The target is a DUF5071 domain-containing protein from Eubacteriales.

Target sequence: MILNDSMYKIEEIYNKLNCNNSVETQSEGKKLARNILDLSLLIQPDDAMMAWENCAVVLSEKSDGELAPYSEKLLEWLQDINWDGAQIILNRLKHCYDERLAISLEKAVADAQKMPQEYGLMWLDYLSELLDNTVITNKLSRKTAALLQKHYHNWTFWYEE

Starting binder sequence: MASEFLRKLLSAIGPEDQREAKKLLAKAFLEFYEKGYREEDFDKLVDVVIEILREYGVPEEKISDREAMRSYVRYAYLNFLRAKGLKPRRR

Modelled complex:
């Protein structure tokens, strides 16, 4: 765990980031979290689920290059859009143009096809929103892009007579 | 793709019954959302969906696997919310 002389333990930062805290306490937590050098500590910390949304806010402020090494983990956060922070991460990745995201997206689509049907289909639905990021999706294999297109805004059933 | 499972289930019954069952499913999903029910309440929605499908004559063999039905219903429900521009409720 790497903290830049903040003198706070990571658990203390997660406690401040808890979404049930006052706005002021959460703001203090985000201020401290912005100094964390090892971004893996902000990606869905197992013992701090109540901090996930604020972690996602801090992550969303990082550059494409800072986020790119974590593309696989960030895409895994999209497996359930109900997960705290997932929508924030999705919106951020729509504007991430590092080619490593394209590589990771290819892998995520392949992995989703191997998952139990419900979970894989849900993940593909959420991943398909990244078709809005044409820089990244223009780098996908034809097969992967076609599969994502089938999932993109696939709710016409509810509007059919 | 998202509602393909419901299409397959409903394809077992006549077109008028398909349309009526779909209306009731959409109504059930919207009511579940508007009443503030969450993931912990999801079995209630599964029960309602199964009863609607059974009432309209979907063969029992297509709806008897409750674990599979829970998965189908969850997927269809989340897809419905996206169609309506609604965010799924957290916890």
């Amino acid at each position: 765990m790497i903290l830049n002389d903040s003198m706070y333990k990571i658990e203390e930062i997660y406690n401040k980031l808890n979404c049930n805290n006052s706005v002021e306490t959460q703001s203090e937590g985000k201020k401290l979290a912005r100094n964390i050098l090892d971004l893996s500590l902000l990606i869905q910390p197992d013992d701090a689920m109540m901090a996930w949304e604020n972690c996602a806010v801090v992550l969303s402020e990082k550059s494409d290059g800072e986020l790119a090494p974590y593309s696989e983990k960030l895409l895994e956060w999209l497996q359930d859009i109900n997960w705290d922070g997932a929508q924030i991460i999705l919106n951020r990745l729509k504007h991430c143009y590092d080619e490593r995201l394209a590589i990771s997206l290819e892998k995520a689509v392949a992995d989703a096809q191997k998952m139990p049907q419900e979970y894989g289909l849900m993940w593909l639905d959420y991943l398909s929103e990244l078709l809005d990021n044409t820089v990244i999706t223009n780098k996908l294999s034809r097969k992967t892009a076609a599969l994502l297109q089938k999932h993109y805004h696939n709710w016409t059933f509810w509007y059919e007579e | 793709m998202a509602s393909e499972f419901l299409r397959k289930l409903l394809s077992a019954i006549g077109p008028e019954d398909q349309r009526e069952a779909k209306k009731l499913l959409a109504k059930a999903f919207l009511e579940f959302y508007e009443k503030g029910y969450r993931e912990e309440d999801f079995d209630k929605l599964v029960d309602v969906v199964i009863e609607i499908l059974r009432e309209y004559g979907v063969p029992e063999e297509k709806i008897s696997d409750r674990e599979a039905m829970r998965s189908y219903v969850r997927y269809a429900y989340l897809n419905f919310l996206r169609a309506k521009g609604l965010k799924p409720r957290r916890r």

All structures and binding effects described here are computed, and none has been measured.

## Variant 1: Y75L and R90E

Pairing Y75L with R90E in the binder is predicted to impair binding severely, leaving no reliable model of the complex. In the starting design, Y75 lies against target L121, M122 and D125 and hydrogen-bonds to D125, which leucine cannot do. R90 forms salt bridges with target E53 and D84, where a glutamate would face like charges. Either mutation could be responsible.

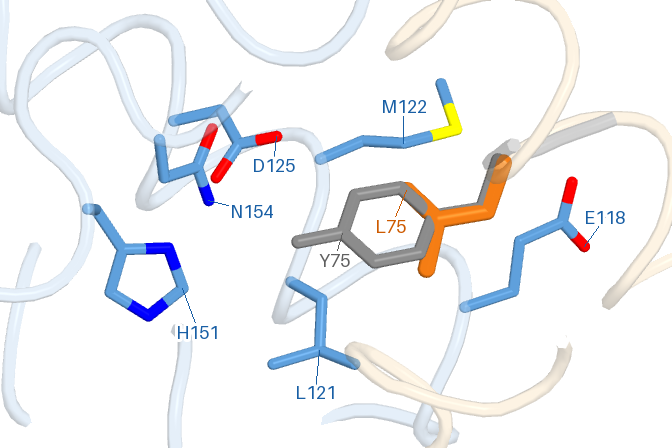
Y75L overlaid on the earlier pose near target L121, M122 and D125, with the old side chain gray, the new one orange and target residues blue. Each close-up shows one of several predicted models, with close polar atoms joined by dashes; the discussion ignores those that don't recur across predictions.

## Variant 2: S11G

With S11G alone, predicted affinity falls sharply and the binder's placement becomes uncertain. S11, in helix 1, makes no consistent contact with the target, so contacts do not explain the result. Glycine's flexibility may destabilize the helix.

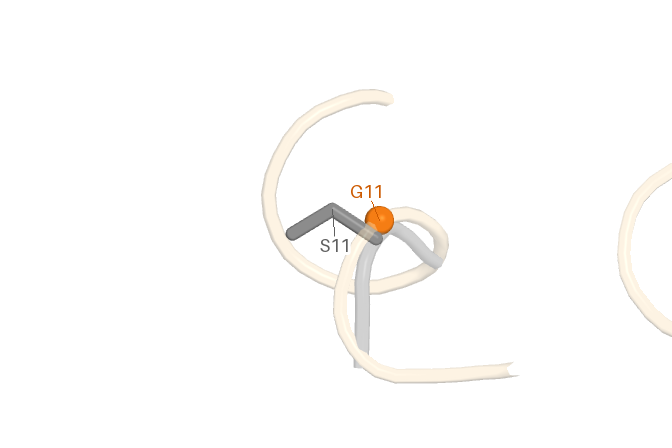
S11G overlaid on the earlier pose, with no target residue close enough to draw.

## Variant 3: S3L

S3L is predicted to improve binding. Near the start of helix 1, serine touches target F157, while leucine reaches both F157 and W158. Binder A2 also picks up a contact with target N154. A larger nonpolar side chain probably covers these aromatic rings better. This becomes the best design so far, and later variants carry S3L.

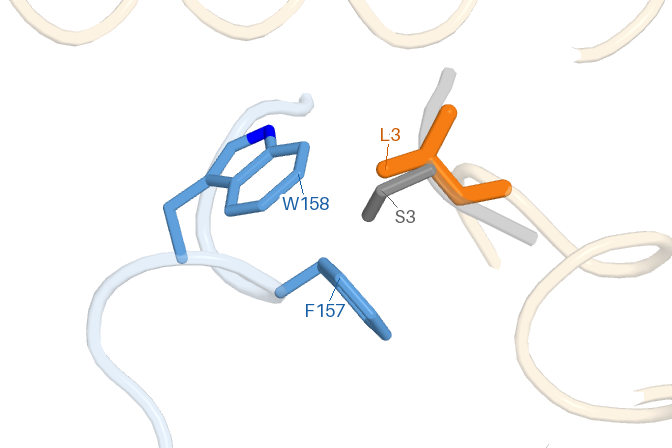
S3L beside target F157 and W158.

## Variant 4: R7F and S71Y

Predicted affinity falls steeply when R7F and S71Y are combined. Phenylalanine at binder position 7 keeps arginine's contact with target F157 but gives up the salt bridge to E160. In helix 5, Y71 spreads across target E118, Y119 and M122 without serine's hydrogen bond to E118.

Binder L6 also loses touch with target F157, and binder Y75 with target L121. The added bulk may disturb the existing fit, though the two effects cannot be separated.

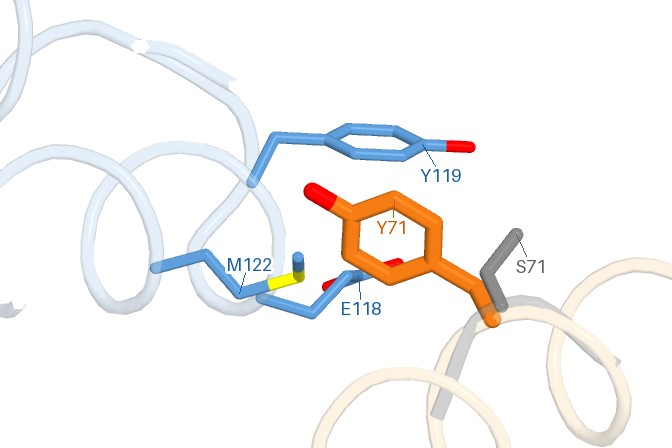
S71Y near target E118, Y119 and M122, with the old binder overlaid on the new pose.

## Variant 5: L10Y and R19Q

Together, L10Y and R19Q are predicted to impair binding heavily, and no dependable pose emerges. Binder L10 only grazes target F157, and R19 in helix 2 rests against target E161. Tyrosine might crowd the binder's own helices, while glutamine removes a positive charge beside an acidic stretch of the target.

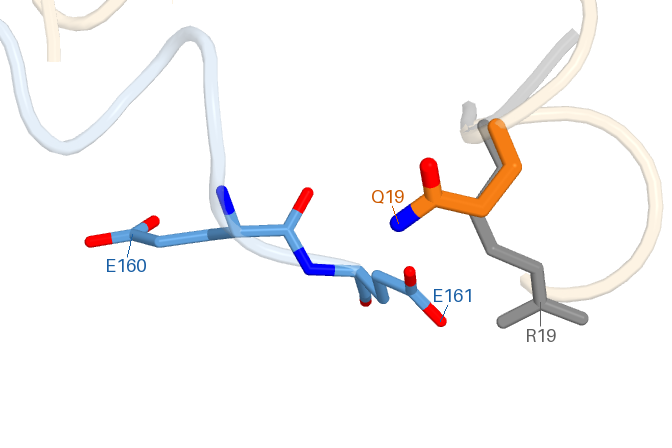
R19Q overlaid on the earlier pose near target E160 and E161.

## Variant 6: L78E and F80W

L78E with F80W brings a large fall in predicted affinity, with no convincing bound arrangement. Both sit in binder helix 5, where L78 meets target M122 and F80 meets target W158. Glutamate puts a charge into a nonpolar contact, and tryptophan needs more room than phenylalanine. Either could be costly.

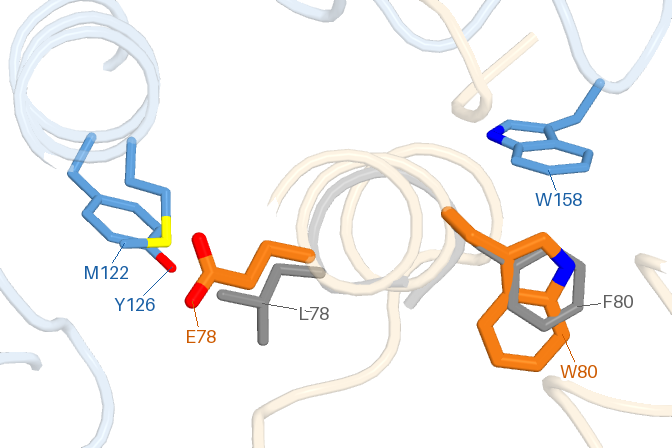
L78E and F80W overlaid on the earlier pose near target M122, Y126 and W158.

## Variant 7: F80Y

F80Y leaves predicted affinity essentially unchanged. Tyrosine keeps the ring contact with target W158, and binder E39 gains a hydrogen bond to target N82. The extra hydroxyl seems to be tolerated without clear benefit, so the S3L design remains the best so far.

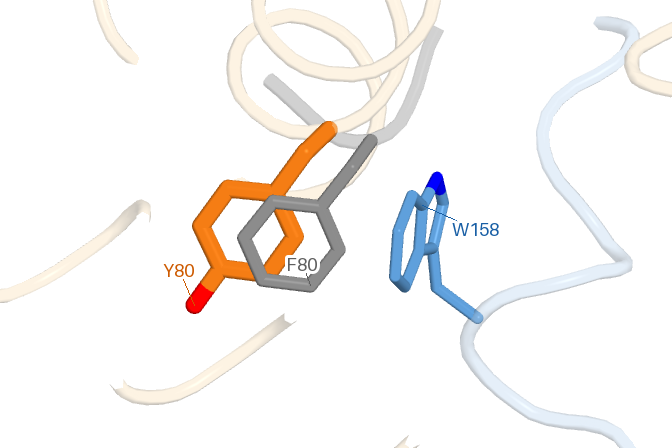
F80Y beside target W158.

## Variant 8: L10Y and A83E

Combining L10Y with A83E is predicted to impair binding greatly, and the complex cannot be modelled with confidence. Binder A83 sits against target W155 and makes a backbone hydrogen bond to Y159. A long, charged glutamate may fit poorly in this aromatic setting, but L10Y, at the fringe of target F157, could also account for the loss.

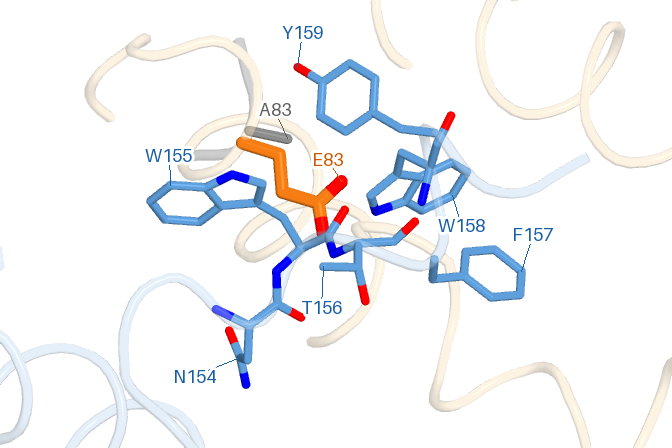
A83E overlaid on the earlier pose near target W155, W158 and Y159.

## Variant 9: F29V and P88Q

Predicted affinity falls a long way with F29V and P88Q, and the pose is left undetermined. F29 reaches from binder helix 2 to target W158, a distance valine may be too short to span. P88, in the binder's tail, touches target N82, and replacing it could loosen the loop that presents R90 and R91 to the target.

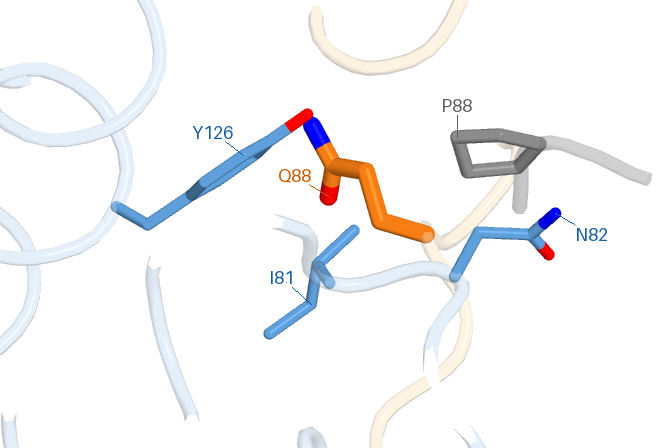
P88Q overlaid on the earlier pose near target I81, N82 and Y126.

## Variant 10: L3F and Y75H

The pair L3F and Y75H is predicted to impair binding badly, yielding no trustworthy pose. Binder L3 covers target F157 and W158, where a rigid ring might fit less easily. Binder Y75 lies along target L121 and M122 and hydrogen-bonds to D125 and N154, and the shorter histidine may not reach all these partners. Both replacements of Y75 so far come with another mutation, so its importance remains an inference.

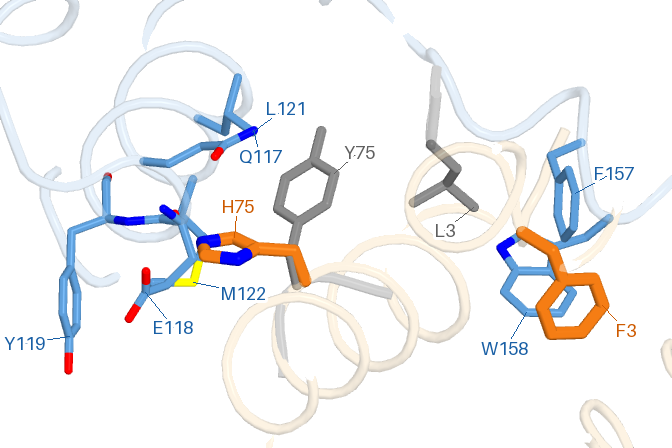
Y75H and L3F overlaid on the earlier pose near target L121, M122, F157 and W158.

## Variant 11: R82Y

R82Y by itself makes predicted affinity fall sharply, with no reliable docking. From helix 5, R82 forms salt bridges with target D125 and E129, hydrogen-bonds to N154 and leans on W155. Tyrosine offers an aromatic surface but no charge, which suggests that this acidic patch needs arginine's positive group.

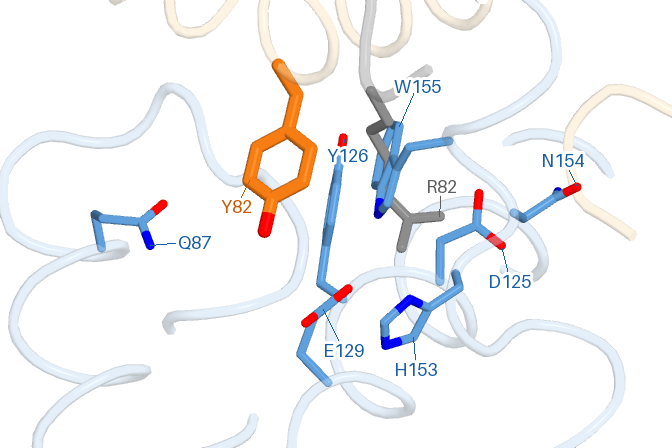
R82Y near target D125, E129, N154 and W155.

## Variant 12: L10Y and S71K

L10Y and S71K together are predicted to cause a major loss of binding, and the binder finds no clear position. Binder S71 hydrogen-bonds to target E118. Lysine would complement that charge, but may be too long for a contact that serine already reaches. With L10Y again present near target F157, the lysine cannot be judged separately.

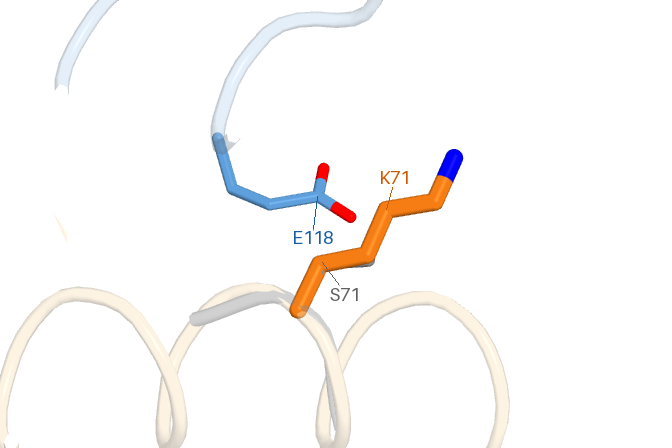
S71K overlaid on the earlier pose near target E118.

## Variant 13: K22N and R82E

With K22N and R82E, predicted affinity falls drastically and no credible pose remains. K22, in binder helix 2, lies along target F157 and W158 and hydrogen-bonds to the backbone of F157 and E160. Asparagine lacks its reach. R82E puts a negative charge opposite target D125 and E129, so the loss agrees with R82Y, although K22N may contribute.

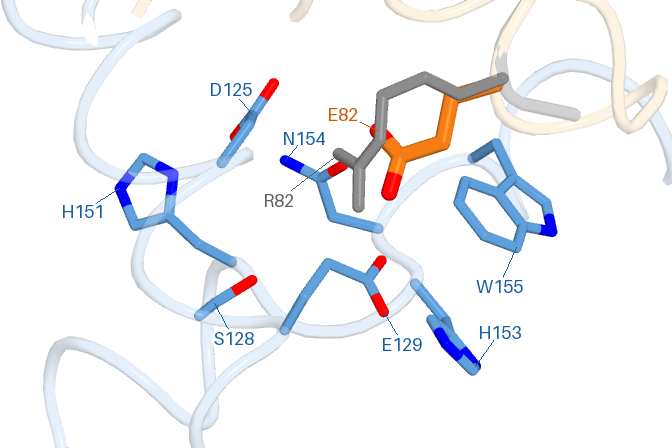
R82E overlaid on the earlier pose near target D125, E129 and W155.

## Variant 14: L6Q and N79W

Introducing L6Q and N79W is predicted to impair binding profoundly, leaving the bound geometry unresolved. Glutamine makes binder L6's contact with target F157 more polar. Binder N79 touches target W155 and hydrogen-bonds to N154 and W158, an arrangement that bulky tryptophan is unlikely to reproduce. Their separate costs are unknown.

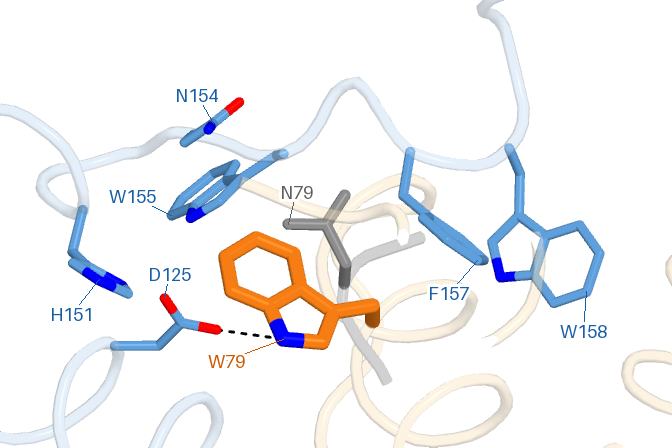
N79W near target N154, W155, F157 and W158.

## Variant 15: F80M

F80M alone produces a steep fall in predicted affinity, and the pose becomes unreliable. Methionine is nonpolar, but it lacks the flat ring that binder F80 sets against target W158. Since tyrosine is tolerated here, and the tryptophan variant fares poorly alongside L78E, a ring of about phenylalanine's size seems the best fit.

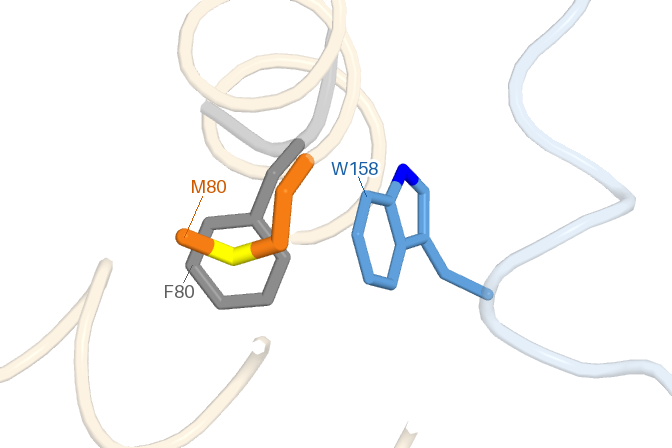
F80M overlaid on the earlier pose beside target W158.

## Variant 16: L10Y and P88E

Predicted affinity falls markedly with L10Y and P88E, again without a dependable complex. Glutamate replaces the rigid proline that touches target N82 and adds negative charge to a binder tail that pairs with acidic residues. Every variant containing L10Y has fared poorly, which casts suspicion on it, but none isolates it, and L10's marginal contact with target F157 explains little.

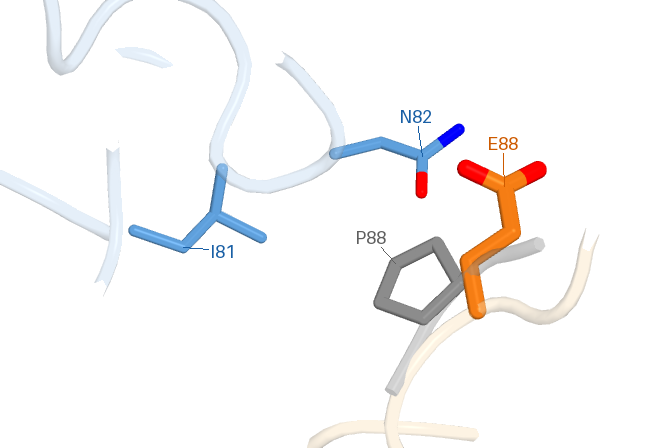
P88E overlaid on the earlier pose near target I81 and N82.

## Variant 17: F5T and A76L

F5T with A76L is predicted to improve binding substantially. In binder helix 5, A76 only skims target W158, whereas leucine sits firmly against it. Binder L25 now reaches W158 too. Binder L3 trades its W158 contact for one with target N154, which binder A2 lets go. Position 5, in helix 1, has no consistent target contact as either phenylalanine or threonine.

Fuller nonpolar cover for W158 is a plausible explanation, but F5T could help by adjusting how helix 1 sits. Both mutations join S3L in the best design so far.

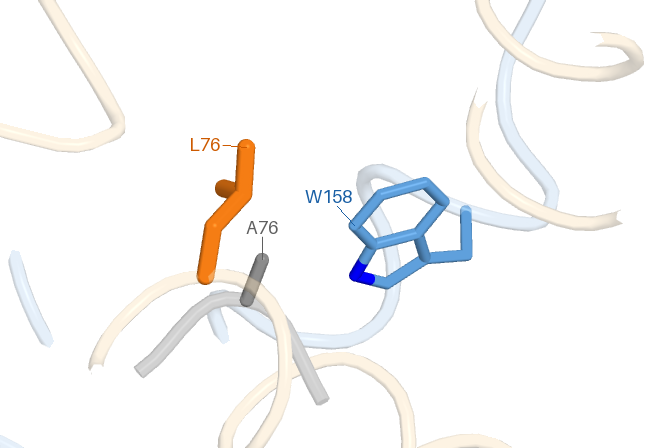
A76L beside target W158.

## Variant 18: F42I and F80Y

Predicted affinity rises when F42I and F80Y are added. Position 42, in binder helix 3, makes no lasting target contact before or after, and Y80 keeps phenylalanine's contact with target W158. The changes appear at the start of the binder: M1 meets target K150, and A2 gains a contact with F157 and a backbone hydrogen bond to N154. Meanwhile, binder L3 stops resting against N154, and R7 loses both its F157 contact and its salt bridge to E160.

F80Y alone made little difference earlier, which hints that F42I helps indirectly. That test lacked F5T and A76L, however, so the credit is uncertain. Both mutations are kept.

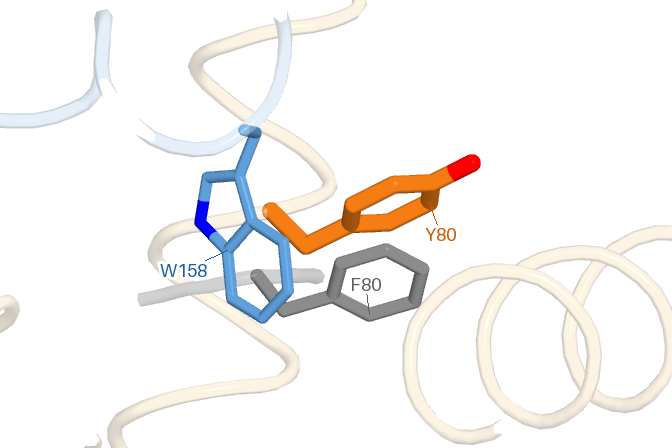
F80Y beside target W158.

## The final design

The best design overall carries S3L, F5T, F42I, A76L and F80Y. Its predicted affinity is far above the starting design's, and its interface is modelled with confidence.

Final binder sequence: MALETLRKLLSAIGPEDQREAKKLLAKAFLEFYEKGYREEDIDKLVDVVIEILREYGVPEEKISDREAMRSYVRYLYLNYLRAKGLKPRRR

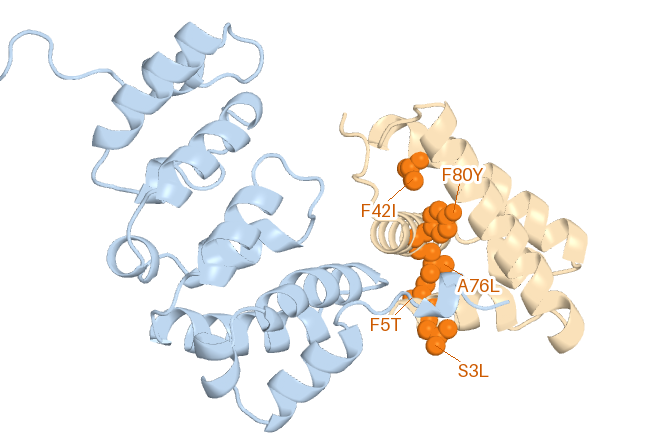
The final complex, with the target pale blue, the binder pale orange and side chains that differ from the start shown as orange spheres.

## What this target wants

The predictions favor close cover of the target's aromatic stretch, W155, F157 and W158. Binder A26, F29, L76 and Y80 surround W158, with phenylalanine or tyrosine preferred over methionine at position 80. Leucines at 3 and 6 cover F157, and the small A83 fits against W155 and W158. Binder N79 hydrogen-bonds to target N154 and W158, and the long K22 reaches the target backbone at F157 and E160.

Around this patch, the models favor positive charges and hydrogen-bond donors facing the target's acidic residues. The clearest case is binder R82, paired with target E129. Binder R74 meets target D80, R90 and R91 meet D84, and R90 also reaches E53. Binder Y75 covers target L121 and M122 while bonding to D125. In the final model, binder T5, K8 and S71 also engage target E118.

The single mutations argue against glycine at binder position 11, methionine at 80 and losing the arginine at 82. More tentatively, the paired mutations argue against glutamate at 78, 83, 88 or 90, bulky replacements at 10, 71 or 79, and shorter side chains at 22, 29 or 75. The predicted gains come from designs that leave these positions intact and make modest changes around the aromatic patch and within the binder itself.